Designing a minibinder against LpoB

The target was penicillin-binding protein activator LpoB from Phycisphaerae bacterium.

Target sequence: MDRWSLCLVAVALMLQGCEAVNLSTEDQQALKDIEFVVVLPLTDGPEWTAEGSSWVARGAVLQEMYRLGRYKIINIPRKEVEEAAAATGYDVLDCYDPHVAAAIARHLKADAVACGEITQWSTRQETDSSSAPFVTSTKTKTDHYVGLSLRVVAADDAAILYTGAGNGFSNKGYTSAARLAAQQATRELREFWRQMK

Starting binder sequence: SLEELAELEARGAEIFAGLEEDEESDELNEVLDELFGRSEEEDAPPFVFPIDFATGEPPTIVSIPGAPAAEVIEEVRERNR

Co-folded model of the target and the binder:
Amino acid sequence: MDRWSLCLVAVALMLQGCEAVNLSTEDQQALKDIEFVVVLPLTDGPEWTAEGSSWVARGAVLQEMYRLGRYKIINIPRKEVEEAAAATGYDVLDCYDPHVAAAIARHLKADAVACGEITQWSTRQETDSSSAPFVTSTKTKTDHYVGLSLRVVAADDAAILYTGAGNGFSNKGYTSAARLAAQQATRELREFWRQMK
Amino acid sequence: SLEELAELEARGAEIFAGLEEDEESDELNEVLDELFGRSEEEDAPPFVFPIDFATGEPPTIVSIPGAPAAEVIEEVRERNR
């Protein structure tokens, strides 16, 4: 009898996993007030192993920010992002610093910027071998792991309005893993907007 | 072309409106990949992507040939005043 009651409580607690986003009232209002959001490349971590990972991660974040359906997302070419950073006196890869990110956003006349850091960019290979009479076959699957942290930074004062983190796993490639990581990183922001309905 | 981008946005908006919360769609992912995955075209113009899928209004992708992103953003702000 007591174990049955404990199972029901555990199930009920898991069903309450969709809690409201815990943002300050000021950050909630700021998130509602921004309109134009620019997505910057995510800063590579020390385990970076592939050229262009910052921009692949940016593409994933850009898609998930667009999927929120609340902000005017700007698809700015890589060259123009780099030029905006240079015009403000910064390297675009320093944009994890919220003051750098905000300066770039102000130059572009956006209200906010999405930026962040890649926390994992790695693979693991799984190998299956099979043999039949006169034939040996080997199948290898490559598992891709992407971890990232995400910030939304106000252009005017470099205030960090939102932080999130995510991890993605895919055997289809880094782009797929990055999309899953970005989806998780934006989950609380997506829940914030869902509750405003 | 801007027309092609607008058609992609409209298709994406239609797919998105038909999805339940947090529902994934391979069709939507393909549209988004095409819409945003043109990063290999280094001289693609900046564009602003209006967000209100729920209204059913025609997409209002704004791009100005040869203009930087800041100029495109200012144009969209003026249209919304």

All structures and outcomes here were computed rather than measured, so real binding may differ.

Making the F49A/I73V swaps in the starting design improved its predicted grip, and this variant became the running best. On the binder's strand, Ala49 kept phenylalanine's contact with target Tyr66 and its backbone hydrogen bond to target Ile73. In the third helix, Val73 still lay against target Phe36, Ile74 and Lys109 but no longer reached Ala110. Smaller side chains may have eased the fit, though neither swap can take the credit alone.

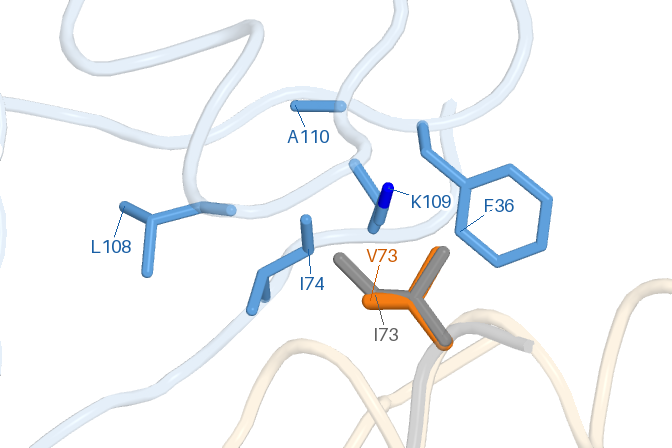
I73V beside target Phe36, Ile74 and Lys109, with the old side chain in gray, the new one in orange and target residues in blue. These views use one predicted model apiece and draw its polar contacts as dashes; the text follows the consensus of the predictions, so the two can differ.

V48Y came with a predicted loss of affinity. Val48, on the binder's strand, had nestled against target Phe36 and Lys72, whereas the tyrosine variant could not be placed reliably. The ring was perhaps too large for that space.

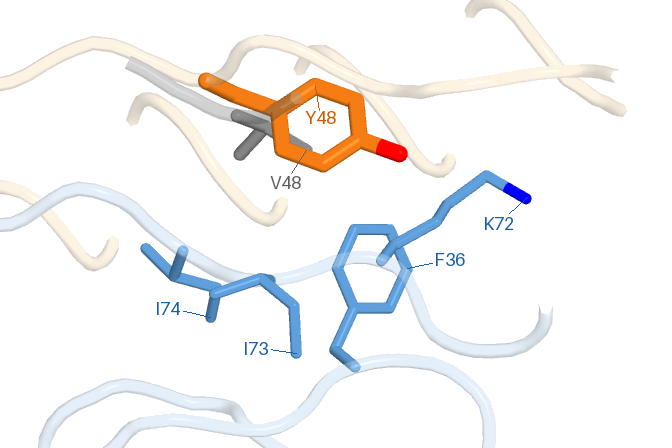
V48Y with target Phe36, Lys72, Ile73 and Ile74.

The A54L variant was expected to keep about the affinity of the running best. Neither residue made lasting contact with the target from this binder loop, so the extra hydrophobic surface apparently had nothing to cover. Ala54 stayed.

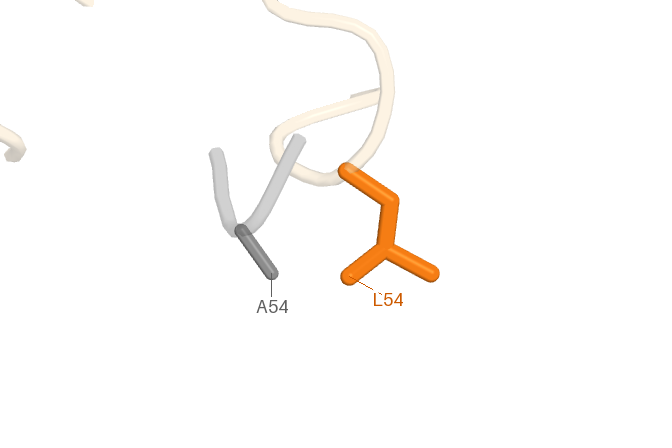
A54L, with the old binder laid onto the new pose and no target residue close enough to draw.

In the model, V73F appeared to leave the binder worse at binding. Valine had fitted against target Phe36, Ile74 and Lys109, but phenylalanine gave no dependable arrangement of the complex. This suggests limited room beneath the third helix.

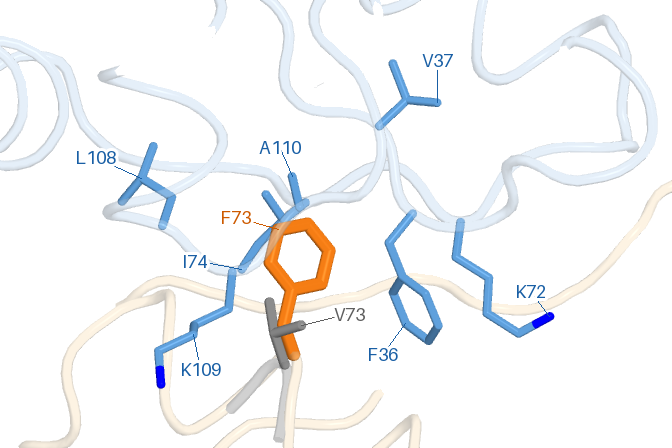
V73F among target Phe36, Ile74, Leu108 and Lys109.

The P50W variant was predicted to bind far more strongly and became the running best. Like proline, tryptophan rested on target Lys72, but its broad ring can cover more of a lysine's hydrocarbon stem, and its backbone suits a strand better. Elsewhere, binder Phe16 reached target Tyr66, and the acidic loop around binder Glu21 traded salt bridges with target Arg190 and Arg194 for ones with Arg67 and Arg70. Any of these changes may have contributed.

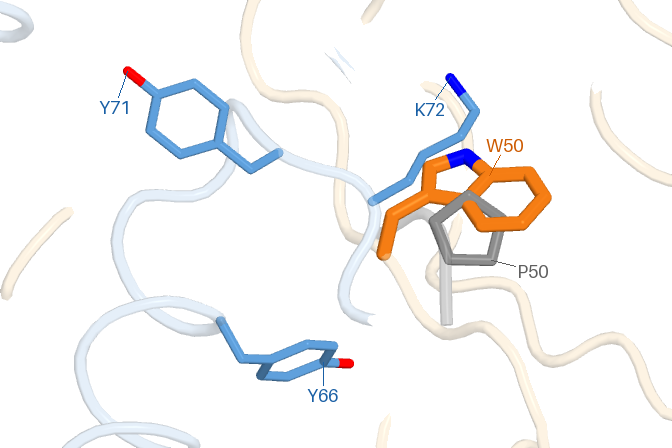
P50W with target Tyr66, Tyr71 and Lys72.

Adding V73E to the running best left its modelled grip about the same. Glutamate kept valine's contact with target Ile74 but gave up Phe36 and Lys109, while binder Asp22 regained its salt bridge to target Arg190. Position 73 seemed more tolerant of charge than of a bulky ring. Valine was retained.

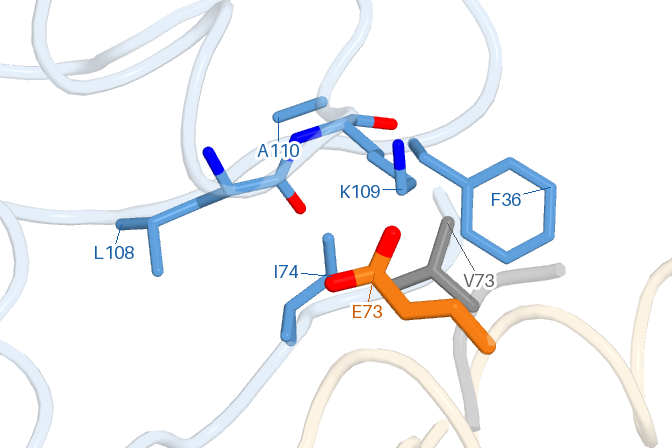
V73E with target Phe36, Ile74 and Lys109.

For P46W, the prediction pointed to lower affinity. In the loop before the binder's strand, tryptophan touched target Ile76 and Pro77 just as proline had. However, binder Ala69 came away from target Ile76, and binder Asn80 lost its hydrogen bond to target Glu35. The large ring may have nudged the third helix aside.

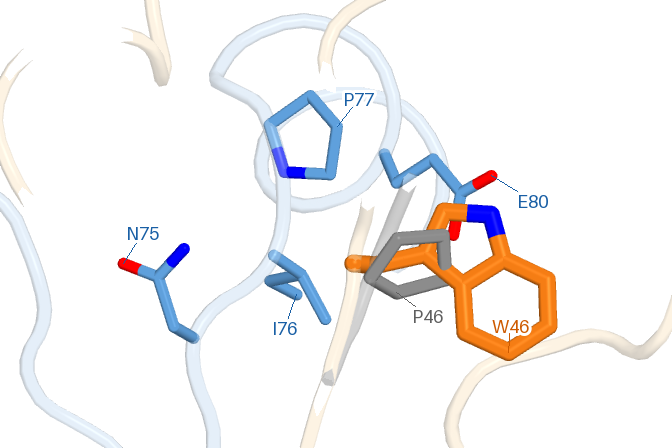
P46W near target Asn75, Ile76 and Pro77.

The N80D variant was expected to hold roughly the same affinity and was not carried forward. At the end of the third helix, asparagine had hydrogen-bonded to target Glu35. Aspartate formed a salt bridge with target Lys72 but also put a negative charge beside Glu35, so attraction and repulsion plausibly cancelled.

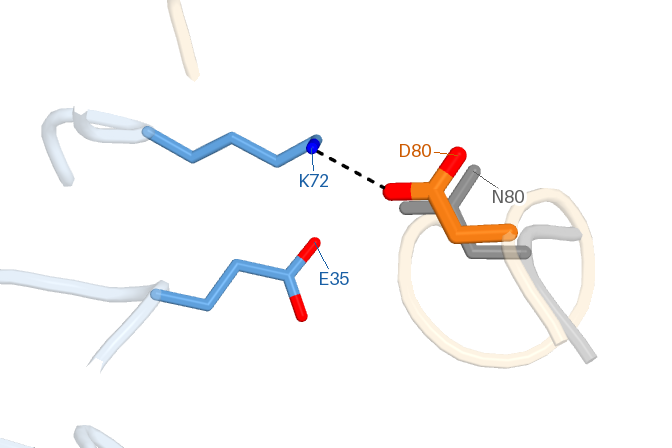
N80D with target Glu35 and Lys72.

As modelled, F36I made the design better at binding, and it became the running best. In the second helix, phenylalanine had touched target Leu62, Gln63, Tyr66 and Asn75, while isoleucine kept to Leu62 and Gln63. The smaller residue may have let the helix settle differently: binder Leu35 met target Tyr66, binder Asn29 gained a hydrogen bond with target Gln63, and binder Glu40 paired with target Arg58.

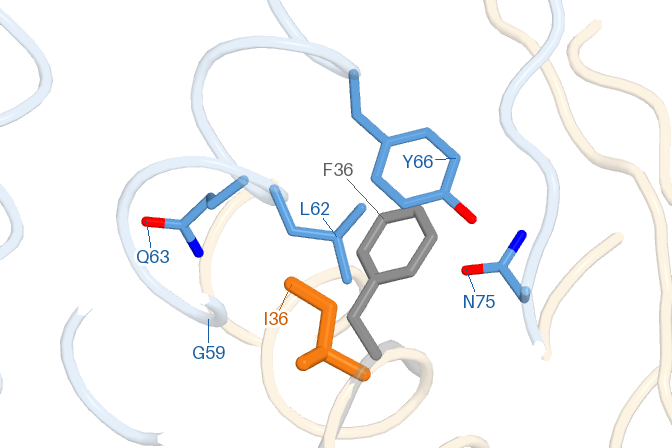
F36I with target Leu62, Gln63, Tyr66 and Asn75.

The W50Y variant was computed to bind far less strongly. Tyrosine still leaned on target Lys72, but the links from binder Asn29 to target Gln63 and from binder Glu40 to target Arg58 disappeared. Since both tyrosine and proline fell well short here, tryptophan's larger ring probably mattered beyond simply replacing proline.

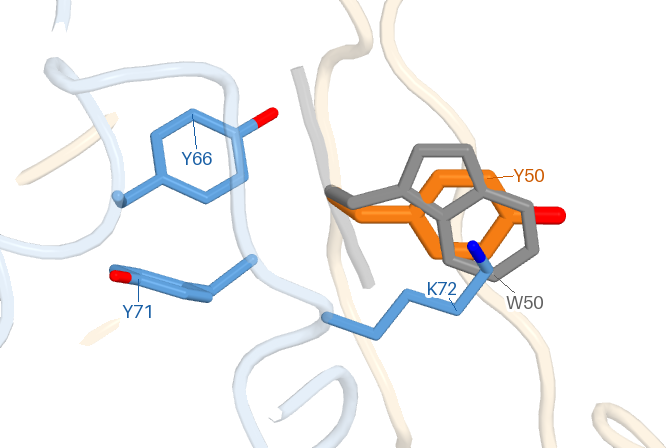
W50Y with target Tyr66, Tyr71 and Lys72.

Putting L35Q/R77E into the running best loosened its predicted grip. In the second helix, Gln35 only grazed target Tyr66, where leucine had sat snugly. In the third, Glu77 stayed against target Phe36 but lost arginine's salt bridge to target Asp111 and its hydrogen bond to the backbone of target Lys109. Either swap, or both, could have been responsible.

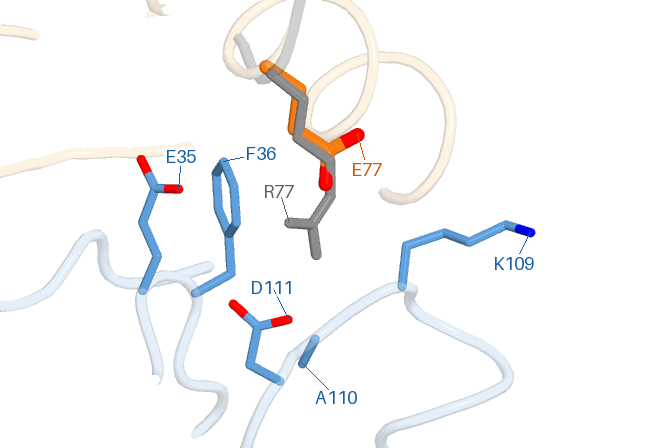
R77E with target Phe36, Lys109 and Asp111.

E21D registered as a drop in computed affinity. From its loop, binder Glu21 had formed a salt bridge with target Arg70, while aspartate found no stable partner. The charge was the same, so the shorter reach was the likely cause.

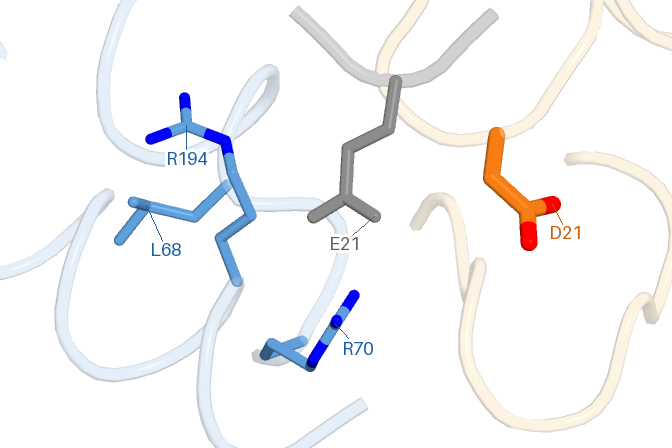
E21D near target Leu68, Arg70 and Arg194.

The R77H variant was expected to lose affinity. Histidine preserved the contact with target Phe36 but neither polar link to target Lys109 and Asp111, and the binder shifted on the target. This single swap suggests that arginine's length and positive charge helped anchor the third helix.

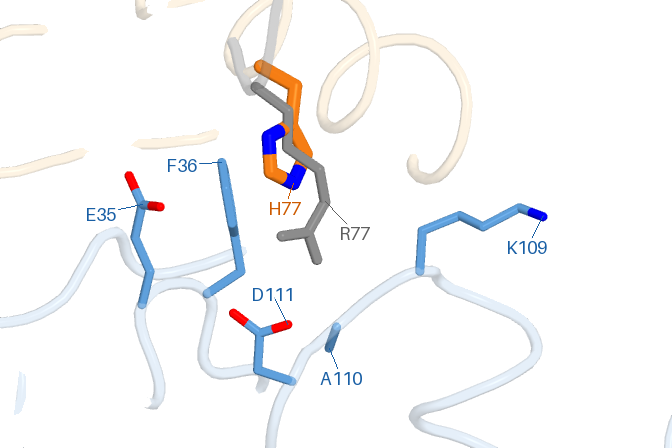
R77H with target Phe36, Lys109 and Asp111.

In the model, A69G appeared to make the design a poorer binder. Alanine had only brushed target Ile74, Ile76, Glu80 and Leu108, and glycine even made a backbone hydrogen bond to Glu80. These local contacts do not explain the loss, although glycine's flexibility may have unsettled the third helix.

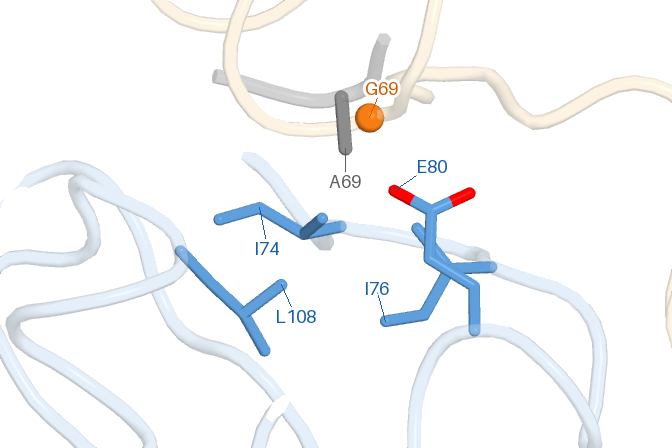
A69G with target Ile74, Ile76, Glu80 and Leu108.

The G12L variant was predicted to bind more strongly and became the running best. Position 12, in the first helix, had no persistent contact with the target before or after, so the interface offers no explanation. Leucine favors helices much more than glycine does and may have steadied the binder's own fold.

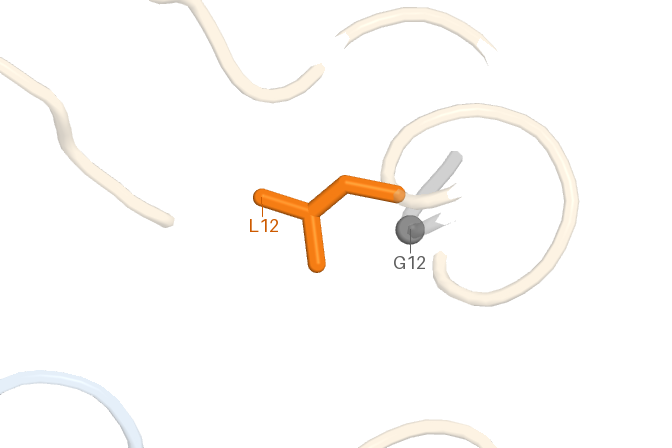
G12L, with no target residue close enough to draw.

Introducing L28H greatly loosened the modelled grip. Both residues merely skimmed target Arg67 from the second helix, yet binder Glu21 and Asp22 lost their salt bridges to target Arg70 and Arg194, respectively. Leucine may have helped hold the neighboring acidic loop in place.

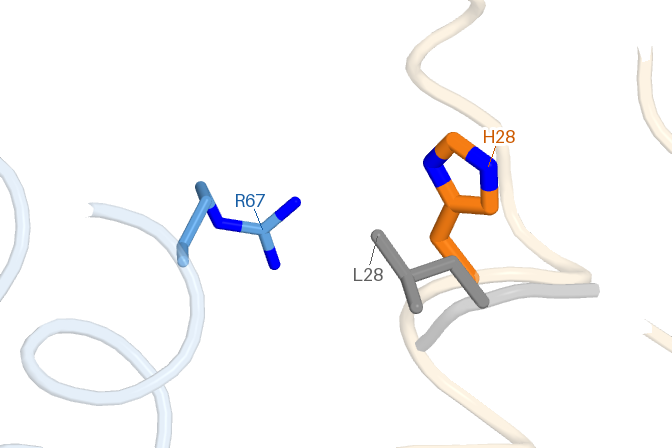
L28H beside target Arg67.

For F47N/D52H, the prediction was a large loss of affinity. On the strand, Asn47 kept phenylalanine's packing and backbone hydrogen bond with target Asn75. In the following loop, Asp52 had lightly touched target Gly69, whereas His52 lay against target Arg70 and hydrogen-bonded to its backbone. Binder Asp22 parted from target Arg194, and binder Ile51 from target Gly69. These changes do not readily explain so large a drop, and the two swaps cannot be separated.

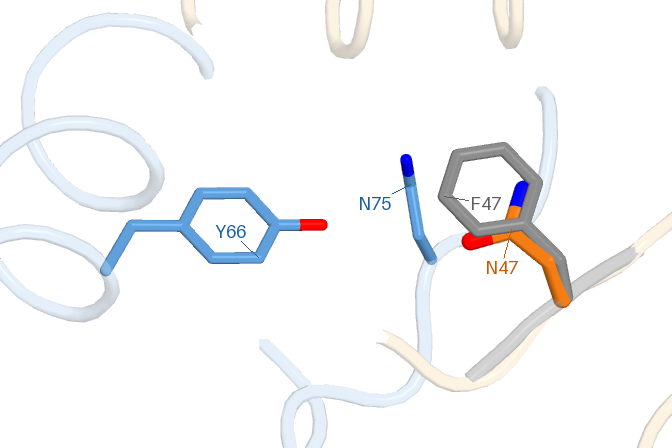
F47N with target Tyr66 and Asn75.

The A49V variant was expected to lose affinity. Valine kept alanine's contact with target Tyr66 and its backbone bond to target Ile73, but the binder's second helix lost its hydrogen bonds to target Gln63 and its salt bridge to target Arg58. Added bulk on the strand may have disturbed the seating of that helix.

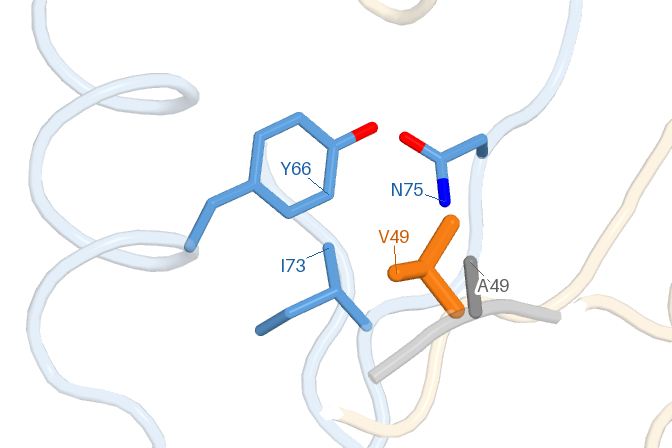
A49V with target Tyr66, Ile73 and Asn75.

The best design overall carried G12L/F36I/F49A/P50W/I73V and was predicted to bind far better than the start, with a confidently modelled interface.

Final binder sequence: SLEELAELEARLAEIFAGLEEDEESDELNEVLDELIGRSEEEDAPPFVAWIDFATGEPPTIVSIPGAPAAEVVEEVRERNR

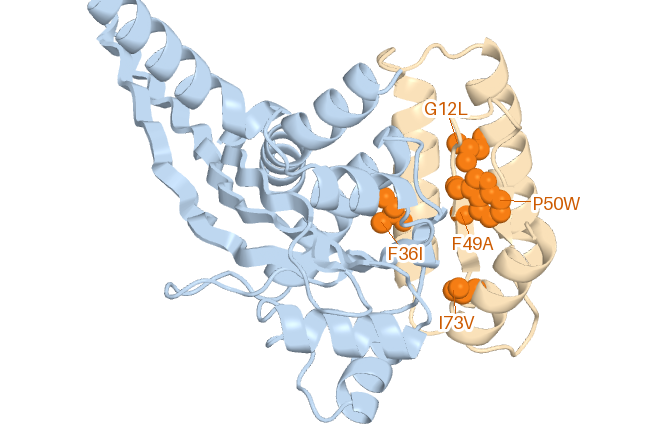
The final complex, with the target in pale blue, the binder in pale orange and side chains that differ from the start as orange spheres.

Against LpoB, the predictions favor a binder strand whose backbone pairs with target Asn75 and Ile73 through positions 47 and 49. That strand did best with a compact valine at 48, a small alanine at 49 and, most clearly, tryptophan at 50 against target Lys72. The second helix contributes hydrophobic Leu32, Leu35 and Ile36 over the patch around target Leu62, Gln63 and Tyr66. The third covers target Phe36 with modestly sized residues at 73 and 76, while its Arg77 reaches target Asp111 and the Lys109 backbone. An acidic binder loop meets the target's arginines, with glutamate preferred to aspartate at 21.

The predictions also favor binder Leu12, Leu28 and Ala69, helix-friendly residues that touch the target little or not at all. They argue against large rings at binder positions 46, 48 and 73, glycine at 12 or 69, the F47N/D52H pair, and giving up Trp50 or Arg77.